The surface our binder covers is a stretch of beta strands and adjoining loops on a sulfurtransferase of the TusA family. Acidic and basic side chains lie side by side here, with a few hydrophobic ones among them. The binder is an antibody Fv. Every structure and every effect on binding that I describe is a computed prediction, with no measurement behind it.

Here is the target: MVIEDIQLRKIDENYYELDVRGMVCPFPQVLISKALKSLTSNEKLEVFIDNPPSVREIPLSLERNGYKVERTKVDENNWKLVVEIKQRQ

And here is the starting antibody: VH: QVQLVQSGAEVKKPGASVKVSCKAFGYTFTYYYMHWVRQAPGQGLEWVGWIRFDNGLTRYAQKFQGRVTMTRDTSISTAYMELSRLRSDDTAVYYCAREGPGFIRALASWGQGTMVTVSS VL: DIQMTQSPSSVSASVGDRVTIACQASQYISNNLNWYQQRPGKAPQLLIYKASSLQSGVPSRFSGSGSGTDFTLTINSLQPEDFATYYCQQDYGTRYTFGGGTKLEIK

Here is the predicted structure of the unmutated complex.
């Protein structure tokens, strides 16, 4: 795996996907953080993930750092995270 | 290993519609892209579009916009491509093809193809 | 949309020969270039993804190179089963496009 070579897919206006399935800690968090640095406040990141420890810990970390995270279990071994910047005045 | 099995050959008249199905076996994960690619007799490969299986989001090649509709039924792991207002130059083999796992966007698995013939 | 130009459109070669097929993109596509083999009467099969990565089960006599706009597929020591049509295809944009194909025929 090449950490520096993130390949986000733009799937719609202001909407990107990142697939980190098959990765173990700390790589899902590292890639998600790197991807979010390249996005703006109007953009969303949809993350596909299959690592249970990361599914539990990453939303907590992101929310602490000002992101809104919606977690959905897709099937027995797969989750989807939708990450966006919290709206602020 | 994923196996893609397509519906049988179709013969249609100009102006009709055709709906081709593609059923996936051996893997039930729904977060993937299914593509459709056609090939007219003696010609090259032409990309028609993709559908993201989990949510039904689609993207079509510009020439097919307005004539093609891609759908899926997650309960039976089946994708569909419908092409309307058929004309003779739509005669082709239509393939479904699935992207590879994880970080691969390439079309790693292909169906056997469905011949669609449009003639008077 | 991104146009993909393959050359040559056809090539005649003998078993044991080394063959090179070129593919050029109309704009920068990084390494988002894939190669497919299509034998007569069969569906295409993925050979190479991300410009140079061999798909599982593909013989090592196949190799890919290039980045940006210019890409090459090389087949070393041709075998009888390699006589087929080869296509490049970009996955850089949200809409995919294929090259026109290169037919490799037995001399």
């Amino acid at each position: 795996m090449v950490i520096e070579d993130i390949q986000l897919r733009k799937i719609d206006e202001n909407y990107y996907e990142l697939d980190v399935r098959g990765m173990v800690c700390p790589f899902p968090q590292v890639l998600i953080s790197k991807a979010l640095k390249s996005l703006t406040s109007n953009e969303k990141l949809e993350v596909f993930i299959d690592n249970p420890p990361s599914v539990r810990e990453i939303p907590l970390s992101l929310e602490r750092n000002g992101y809104k995270v919606e977690r959905t279990k897709v099937d027995e071994n797969n989750w989807k995270l939708v990450v966006e910047i919290k709206q602020r005045q | 290993q994923v196996q893609l099995v397509q519906s049988g050959a179709e013969v249609k008249k100009p102006g009709a519609s055709v709906k081709v199905s593609c059923k996936a076996f051996g893997y039930t994960f729904t977060y993937y892209y299914m593509h459709w690619v056609r090939q007219a007799p003696g010609q090259g490969l032409e990309w028609v579009g993709w559908i993201r299986f989990d949510n039904g989001l689609t993207r079509y090649a510009q020439k097919f916009q307005g004539r093609v509709t891609m759908t899926r039924d997650t309960s039976i792991s089946t994708a569909y491509m419908e092409l309307s207002r058929l004309r003779s130059d739509d005669t082709a083999v239509y393939y479904c093809a699935r992207e590879g796992p994880g970080f691969i966007r390439a079309l790693a698995s292909w169906g056997q193809g469905t011949m669609v013939t449009v003639s008077s | 949309d991104i146009q993909m130009t393959q050359s040559p459109s056809s090539v005649s070669a003998s078993v044991g020969d080394r063959v090179t097929i070129a593919c050029q993109a109309s704009q920068y596509i990084s390494n988002n270039l894939n190669w497919y083999q299509q034998r007569p009467g069969k569906a295409p099969q993925l050979l190479i993804y991300k410009a140079s990565s061999l798909q599982s089960g593909v013989p090592s006599r196949f190799s890919g190179s290039g980045s940006g706009t210019d890409f090459t597929l090389t087949i070393n020591s041709l075998q009888p089963e390699d006589f087929a049509t080869y296509y490049c295809q970009q996955d850089y944009g949200t809409r995919y496009t294929f090259g026109g194909g290169t037919k490799l025929e037995i001399k």

Numbering runs sequentially along each chain, without an antibody numbering scheme. Binder residues carry the label VH or VL, and unlabelled residues belong to the target. Each trial mutates the best design so far, which I call the parent sequence.

We begin with VH F103I, in CDR-H3, where the phenylalanine rests against the target's Asp19, Val20 and Met23. The variant is predicted to bind about as well, so the parent sequence stays. Of those partners, isoleucine keeps only Asp19, which suggests that the ring's wider reach adds little.

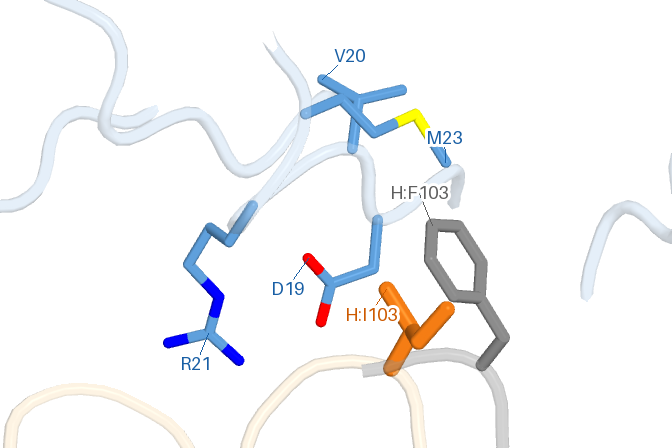
VH F103I beside Asp19, Val20, Arg21 and Met23, with the old side chain gray, the new one orange and target residues blue. Only one of the repeated predictions is pictured each time, with dashes for its possible hydrogen bonds; the text goes by what most predictions agree on, which may be fewer bonds.

Trial 2 is VH F29D/Y33D, in CDR-H1. VH Phe29 lies against Arg21 and Asn78, while VH Tyr33 contacts Arg9 and Glu17 and hydrogen-bonds to the latter. This pair is predicted to bind far worse and is dropped. No reliable placement emerges for the antibody. Losing both rings and putting a carboxylate near Glu17 could each hurt, but we cannot separate the effects.

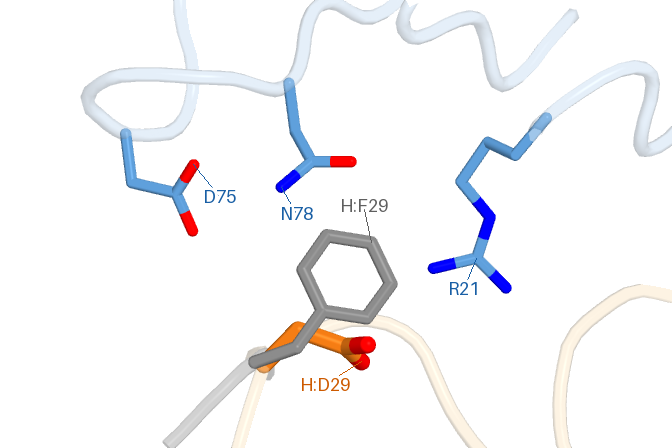
VH F29D, overlaid on the parent's pose, with Arg21, Asp75 and Asn78.

Next comes VL Y96L, in CDR-L3, where the tyrosine only grazes Arg9. Predicted binding is essentially unchanged, and we keep the tyrosine. Leucine makes no lasting contact. Elsewhere, VH Phe29 reaches Asp75 and VH Arg59 pairs with Asp12, while VH Tyr31 leaves Val74. The light touch on Arg9 seems dispensable in this setting.

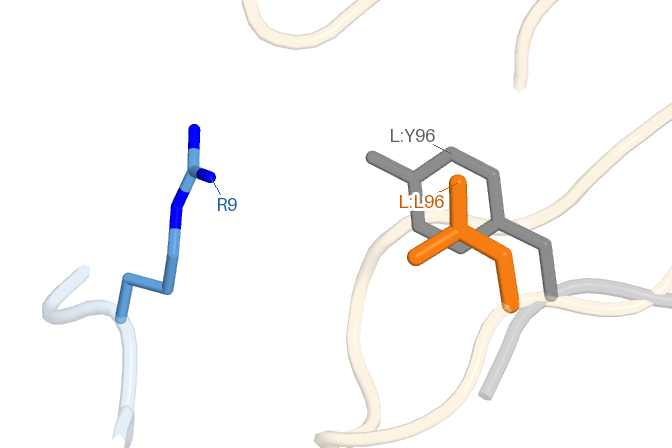
VL Y96L and the target's Arg9.

Trial 4 combines VH N55D/VL T94I. The asparagine, in CDR-H2, has no regular partner, and the threonine, in CDR-L3, just brushes Lys10. The combination is predicted to bind better and becomes the parent sequence. VH Asp55 forms a salt bridge with Lys80, despite sitting near Glu46, and VL Ile94 lies along Lys10, Ile11 and Asp12. The antibody also shifts, and among other changes VH Thr30 gains a hydrogen bond to Asp75. The charge pair, the larger nonpolar side chain or both may account for the gain.

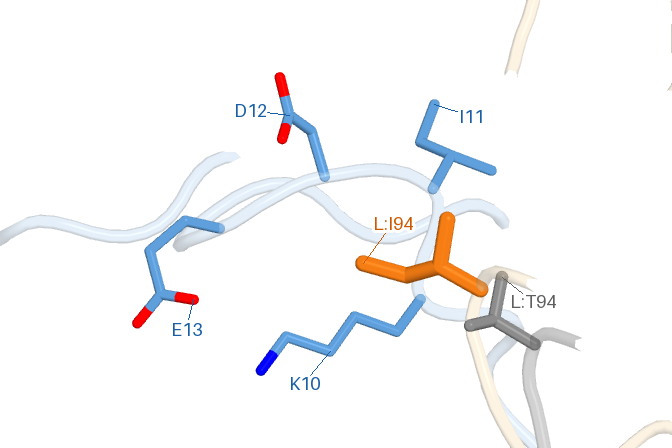
VL T94I alongside Lys10, Ile11, Asp12 and Glu13.

Now consider VH Y31S/R52F. VH Tyr31, in CDR-H1, touches and hydrogen-bonds to Arg21 and Asn78. VH Arg52, in CDR-H2, forms salt bridges with Glu17 and Glu46 and leans on Phe48, close to the like-charged Lys80. The result is predicted to bind far worse, and we set it aside. Its docking is uncertain. I suspect the glutamates lose a needed positive partner, although this trial alone cannot assign the blame.

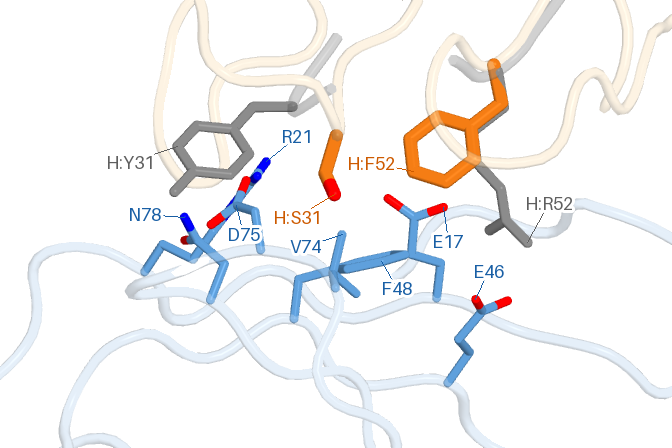
VH Y31S/R52F among target residues including Glu17, Arg21, Glu46, Phe48 and Asn78.

In trial 6 we have VH W50Y/F103G. The tryptophan, in CDR-H2, skims Arg9 and Ile11, and the phenylalanine now rests on Met23. Together they give a design predicted to bind better, so both mutations go forward. VH Tyr50 only grazes Ile11, and VH Gly103 has no stable contact. The new contacts lie elsewhere: VH Asp54 hydrogen-bonds to Asn78, VH Leu57 meets Ile11, and VL Ile94 extends to Glu13. Perhaps less bulk lets the loops settle, but the mutated residues' own contacts do not explain the result.

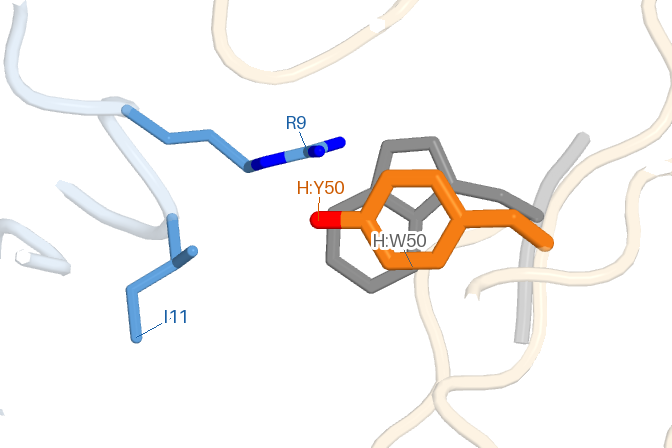
VH W50Y near Arg9 and Ile11.

Trial 7 brings VH Y31F/D55S. The tyrosine sits against Arg21 and Asn78, and the aspartate pairs with Lys80. We discard this variant, as it is predicted to bind far worse. VH Phe31 keeps those neighbours and adds Phe48 and Val74, but VH Ser55 holds nothing, and VH Asp54 loses Arg21, Phe48 and Asn78. One reading is that extra hydrophobic contact cannot replace the salt bridge to Lys80.

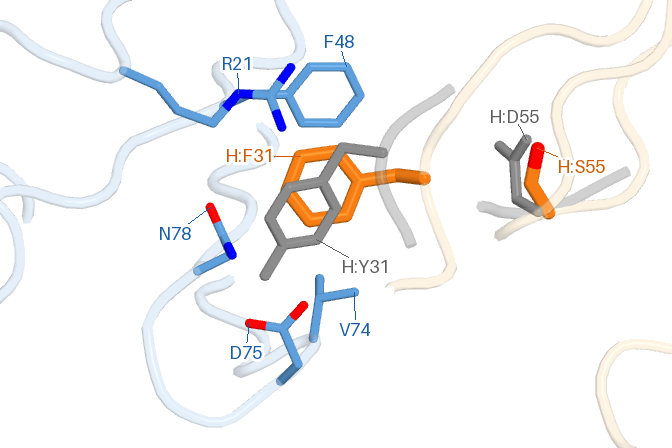
VH Y31F/D55S, with the parent overlaid on the variant's pose, near Arg21, Phe48, Val74, Asp75 and Asn78.

Then we try VH D54I/VL G93E. The CDR-H2 aspartate pairs with Arg21, touches Phe48 and hydrogen-bonds to Asn78, while the CDR-L3 glycine hardly reaches Lys10. This design is predicted to bind much worse and is not kept. Without a dependable pose, the cause stays open. Isoleucine cannot make the polar contacts, and a side chain in place of glycine might strain its loop.

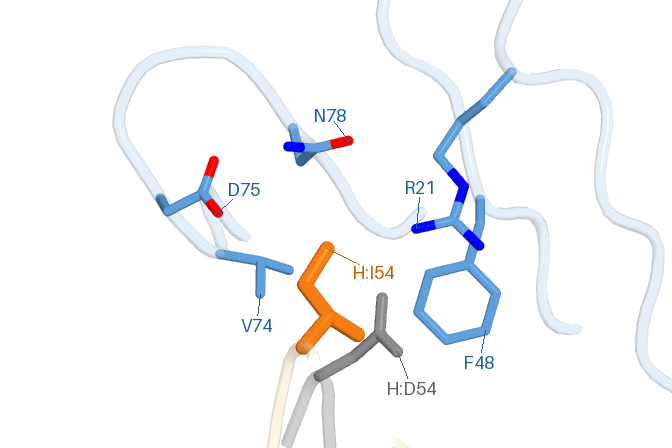
VH D54I with Arg21, Phe48, Val74, Asp75 and Asn78.

Trial 9 is a single mutation, VH E99Y, at a CDR-H3 glutamate that forms a salt bridge with Arg9. With tyrosine there, the antibody is predicted to bind far worse, so the glutamate stays. No convincing complex forms. The charge pair probably matters, and the larger ring may also crowd the site.

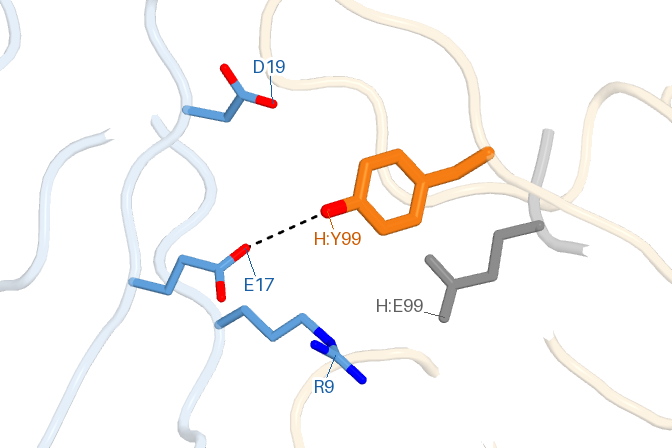
VH E99Y beside Arg9, Glu17 and Asp19.

Trial 10 is VH R52N/VL K50N. The arginine still bridges Glu17 and Glu46, and the lysine, in CDR-L2, makes glancing contact with Gln7. The pair is predicted to bind far worse than the parent sequence, which stands. The binding mode is unresolved. Since the lysine touches so little, the likelier cause is a short, neutral side chain facing the glutamates.

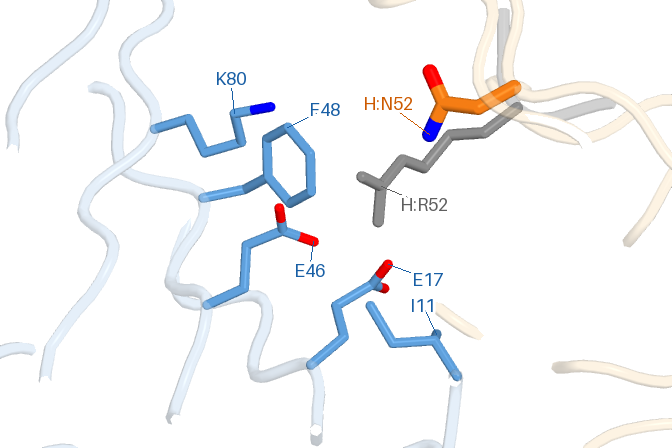
VH R52N, overlaid on the parent's pose, with Ile11, Glu17, Glu46, Phe48 and Lys80.

What about VH R52Y alone, replacing the arginine that joins those glutamates and touches Phe48? It too is predicted to bind far worse and is dropped. The antibody has no clear position on the target. Here the loss belongs to one mutation, and it suggests that a ring and a hydroxyl cannot stand in for the positive charge.

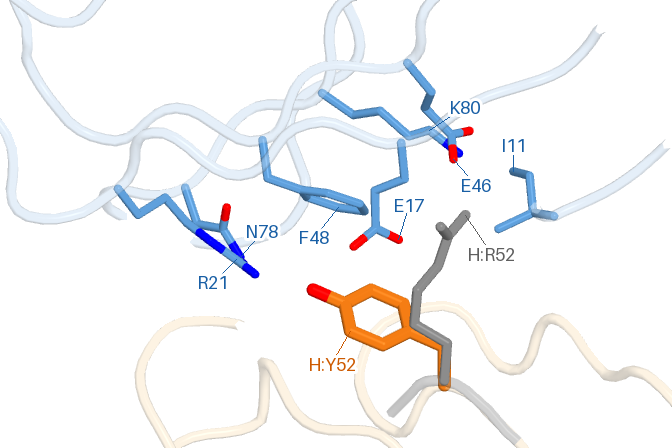
VH R52Y, overlaid on the parent's pose, among residues including Glu17, Glu46, Phe48 and Lys80.

Trial 12 introduces VH D55Y/VL I94Y. The aspartate pairs with Lys80, and the isoleucine runs along Lys10 through Glu13. Predicted binding is far worse, and neither mutation is kept. The antibody shifts. VH Tyr55 touches and hydrogen-bonds to Lys80, VL Tyr94 finds no lasting partner, and VH Asp54 loses Arg21, Phe48 and Asn78. A neutral hydrogen bond may be a poor substitute for the salt bridge, or tyrosine may fit badly where isoleucine sits.

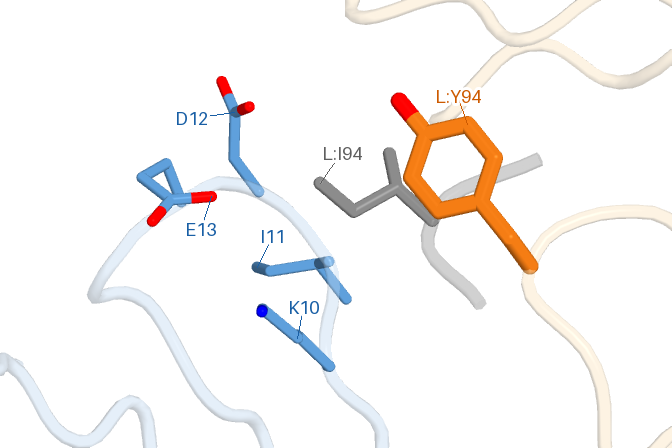
VL I94Y alongside Lys10, Ile11, Asp12 and Glu13.

With VH R52K, we return to the arginine between Glu17, Glu46 and Phe48. This variant is predicted to bind about equally well, leaving the parent sequence in place. Lysine gives up Phe48 but keeps the salt bridges. Nearby contacts rearrange, with VH Phe53 meeting Arg21 and VH Asp54 releasing Arg21 and Asn78. A positive charge on a long side chain appears to be what counts.

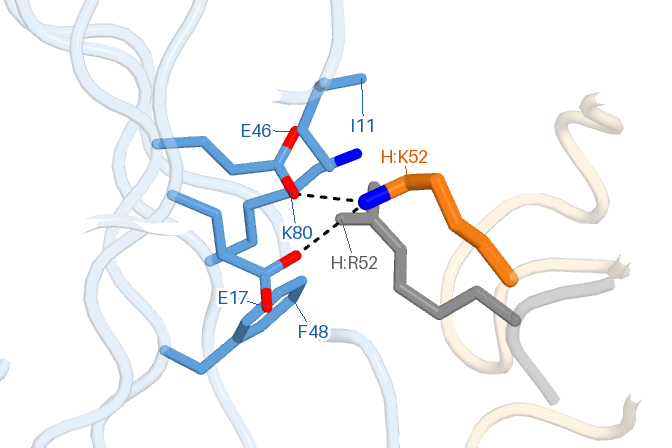
VH R52K with Ile11, Glu17, Glu46, Phe48 and Lys80.

Trial 14, VH R52H, replaces that same partner of Glu17 and Glu46. The histidine version is predicted to bind far worse, so arginine remains. There is no trustworthy pose to inspect, but histidine is shorter and mostly uncharged at neutral pH, so it probably cannot bridge the glutamates.

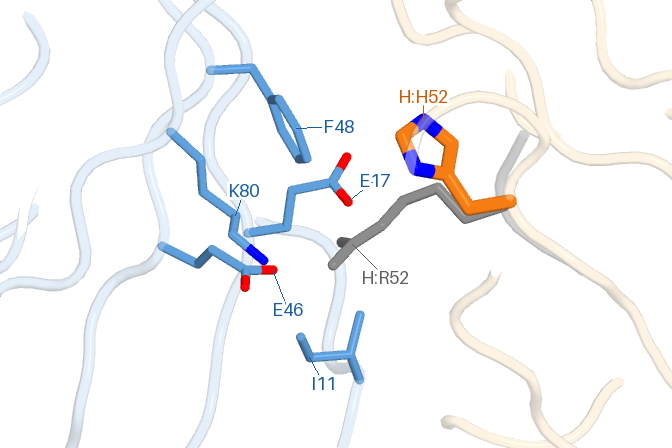
VH R52H, overlaid on the parent's pose, with Ile11, Glu17, Glu46, Phe48 and Lys80.

Trial 15 takes VH Y31S by itself, removing the ring that rests on Arg21 and Asn78. It is predicted to bind better and becomes the parent sequence. VH Ser31 makes a backbone hydrogen bond with Arg21 and also bonds to Asn78. VH Phe53 settles against Arg21 and Phe48, and VH Arg52 gains a hydrogen bond to Tyr15, although VH Asp54 lets go of Arg21 and Asn78. The small side chain may leave room for CDR-H2. This result also points to VH R52F as the likely problem in trial 5.

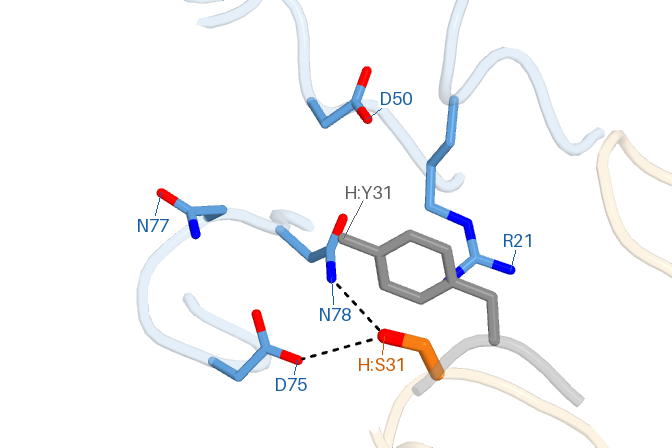
VH Y31S near Arg21, Asp50, Asp75, Asn77 and Asn78.

That gives us the best design overall, carrying VH Y31S/W50Y/N55D/F103G and VL T94I. It is predicted to bind far better than the starting antibody, with a confidently modelled interface.

Here is its sequence: VH: QVQLVQSGAEVKKPGASVKVSCKAFGYTFTSYYMHWVRQAPGQGLEWVGYIRFDDGLTRYAQKFQGRVTMTRDTSISTAYMELSRLRSDDTAVYYCAREGPGGIRALASWGQGTMVTVSS VL: DIQMTQSPSSVSASVGDRVTIACQASQYISNNLNWYQQRPGKAPQLLIYKASSLQSGVPSRFSGSGSGTDFTLTINSLQPEDFATYYCQQDYGIRYTFGGGTKLEIK

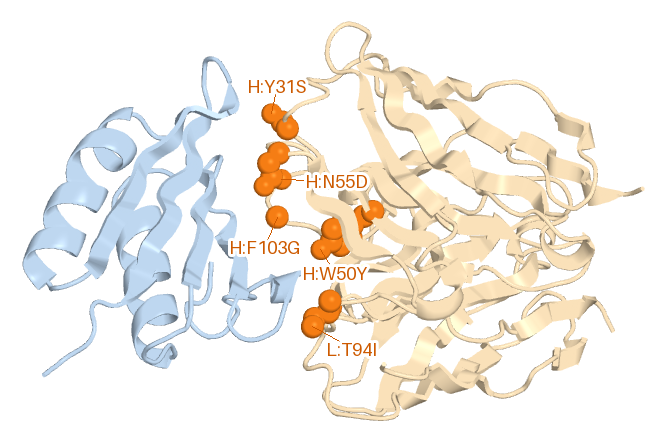
The whole final complex, with the target pale blue, the binder pale orange and side chains that differ from the start as orange spheres.

So what does this target want? Above all, the predictions favor matched charges. VH position 52 needs a long, positive side chain, arginine or lysine, for Glu17 and Glu46, and VH Glu99 suits Arg9. VH Asp54 and VH Asp55 both pair with Lys80 in the final model, though their support comes only from combined mutations.

Around these charges, the favored design lays VL Ile94 along Lys10 through Asp12, VH Tyr33 against Arg9 and Glu17, and VH Phe53 over Phe48 and Val74. VH Arg59 and VH Arg105 hydrogen-bond to the target's backbone, but neither is tested by mutation. Smaller residues do well elsewhere: serine at VH 31 and, as a pair, tyrosine at VH 50 with glycine at VH 103. What the predictions warn against most is trading a salt-bridging side chain for a neutral or aromatic one.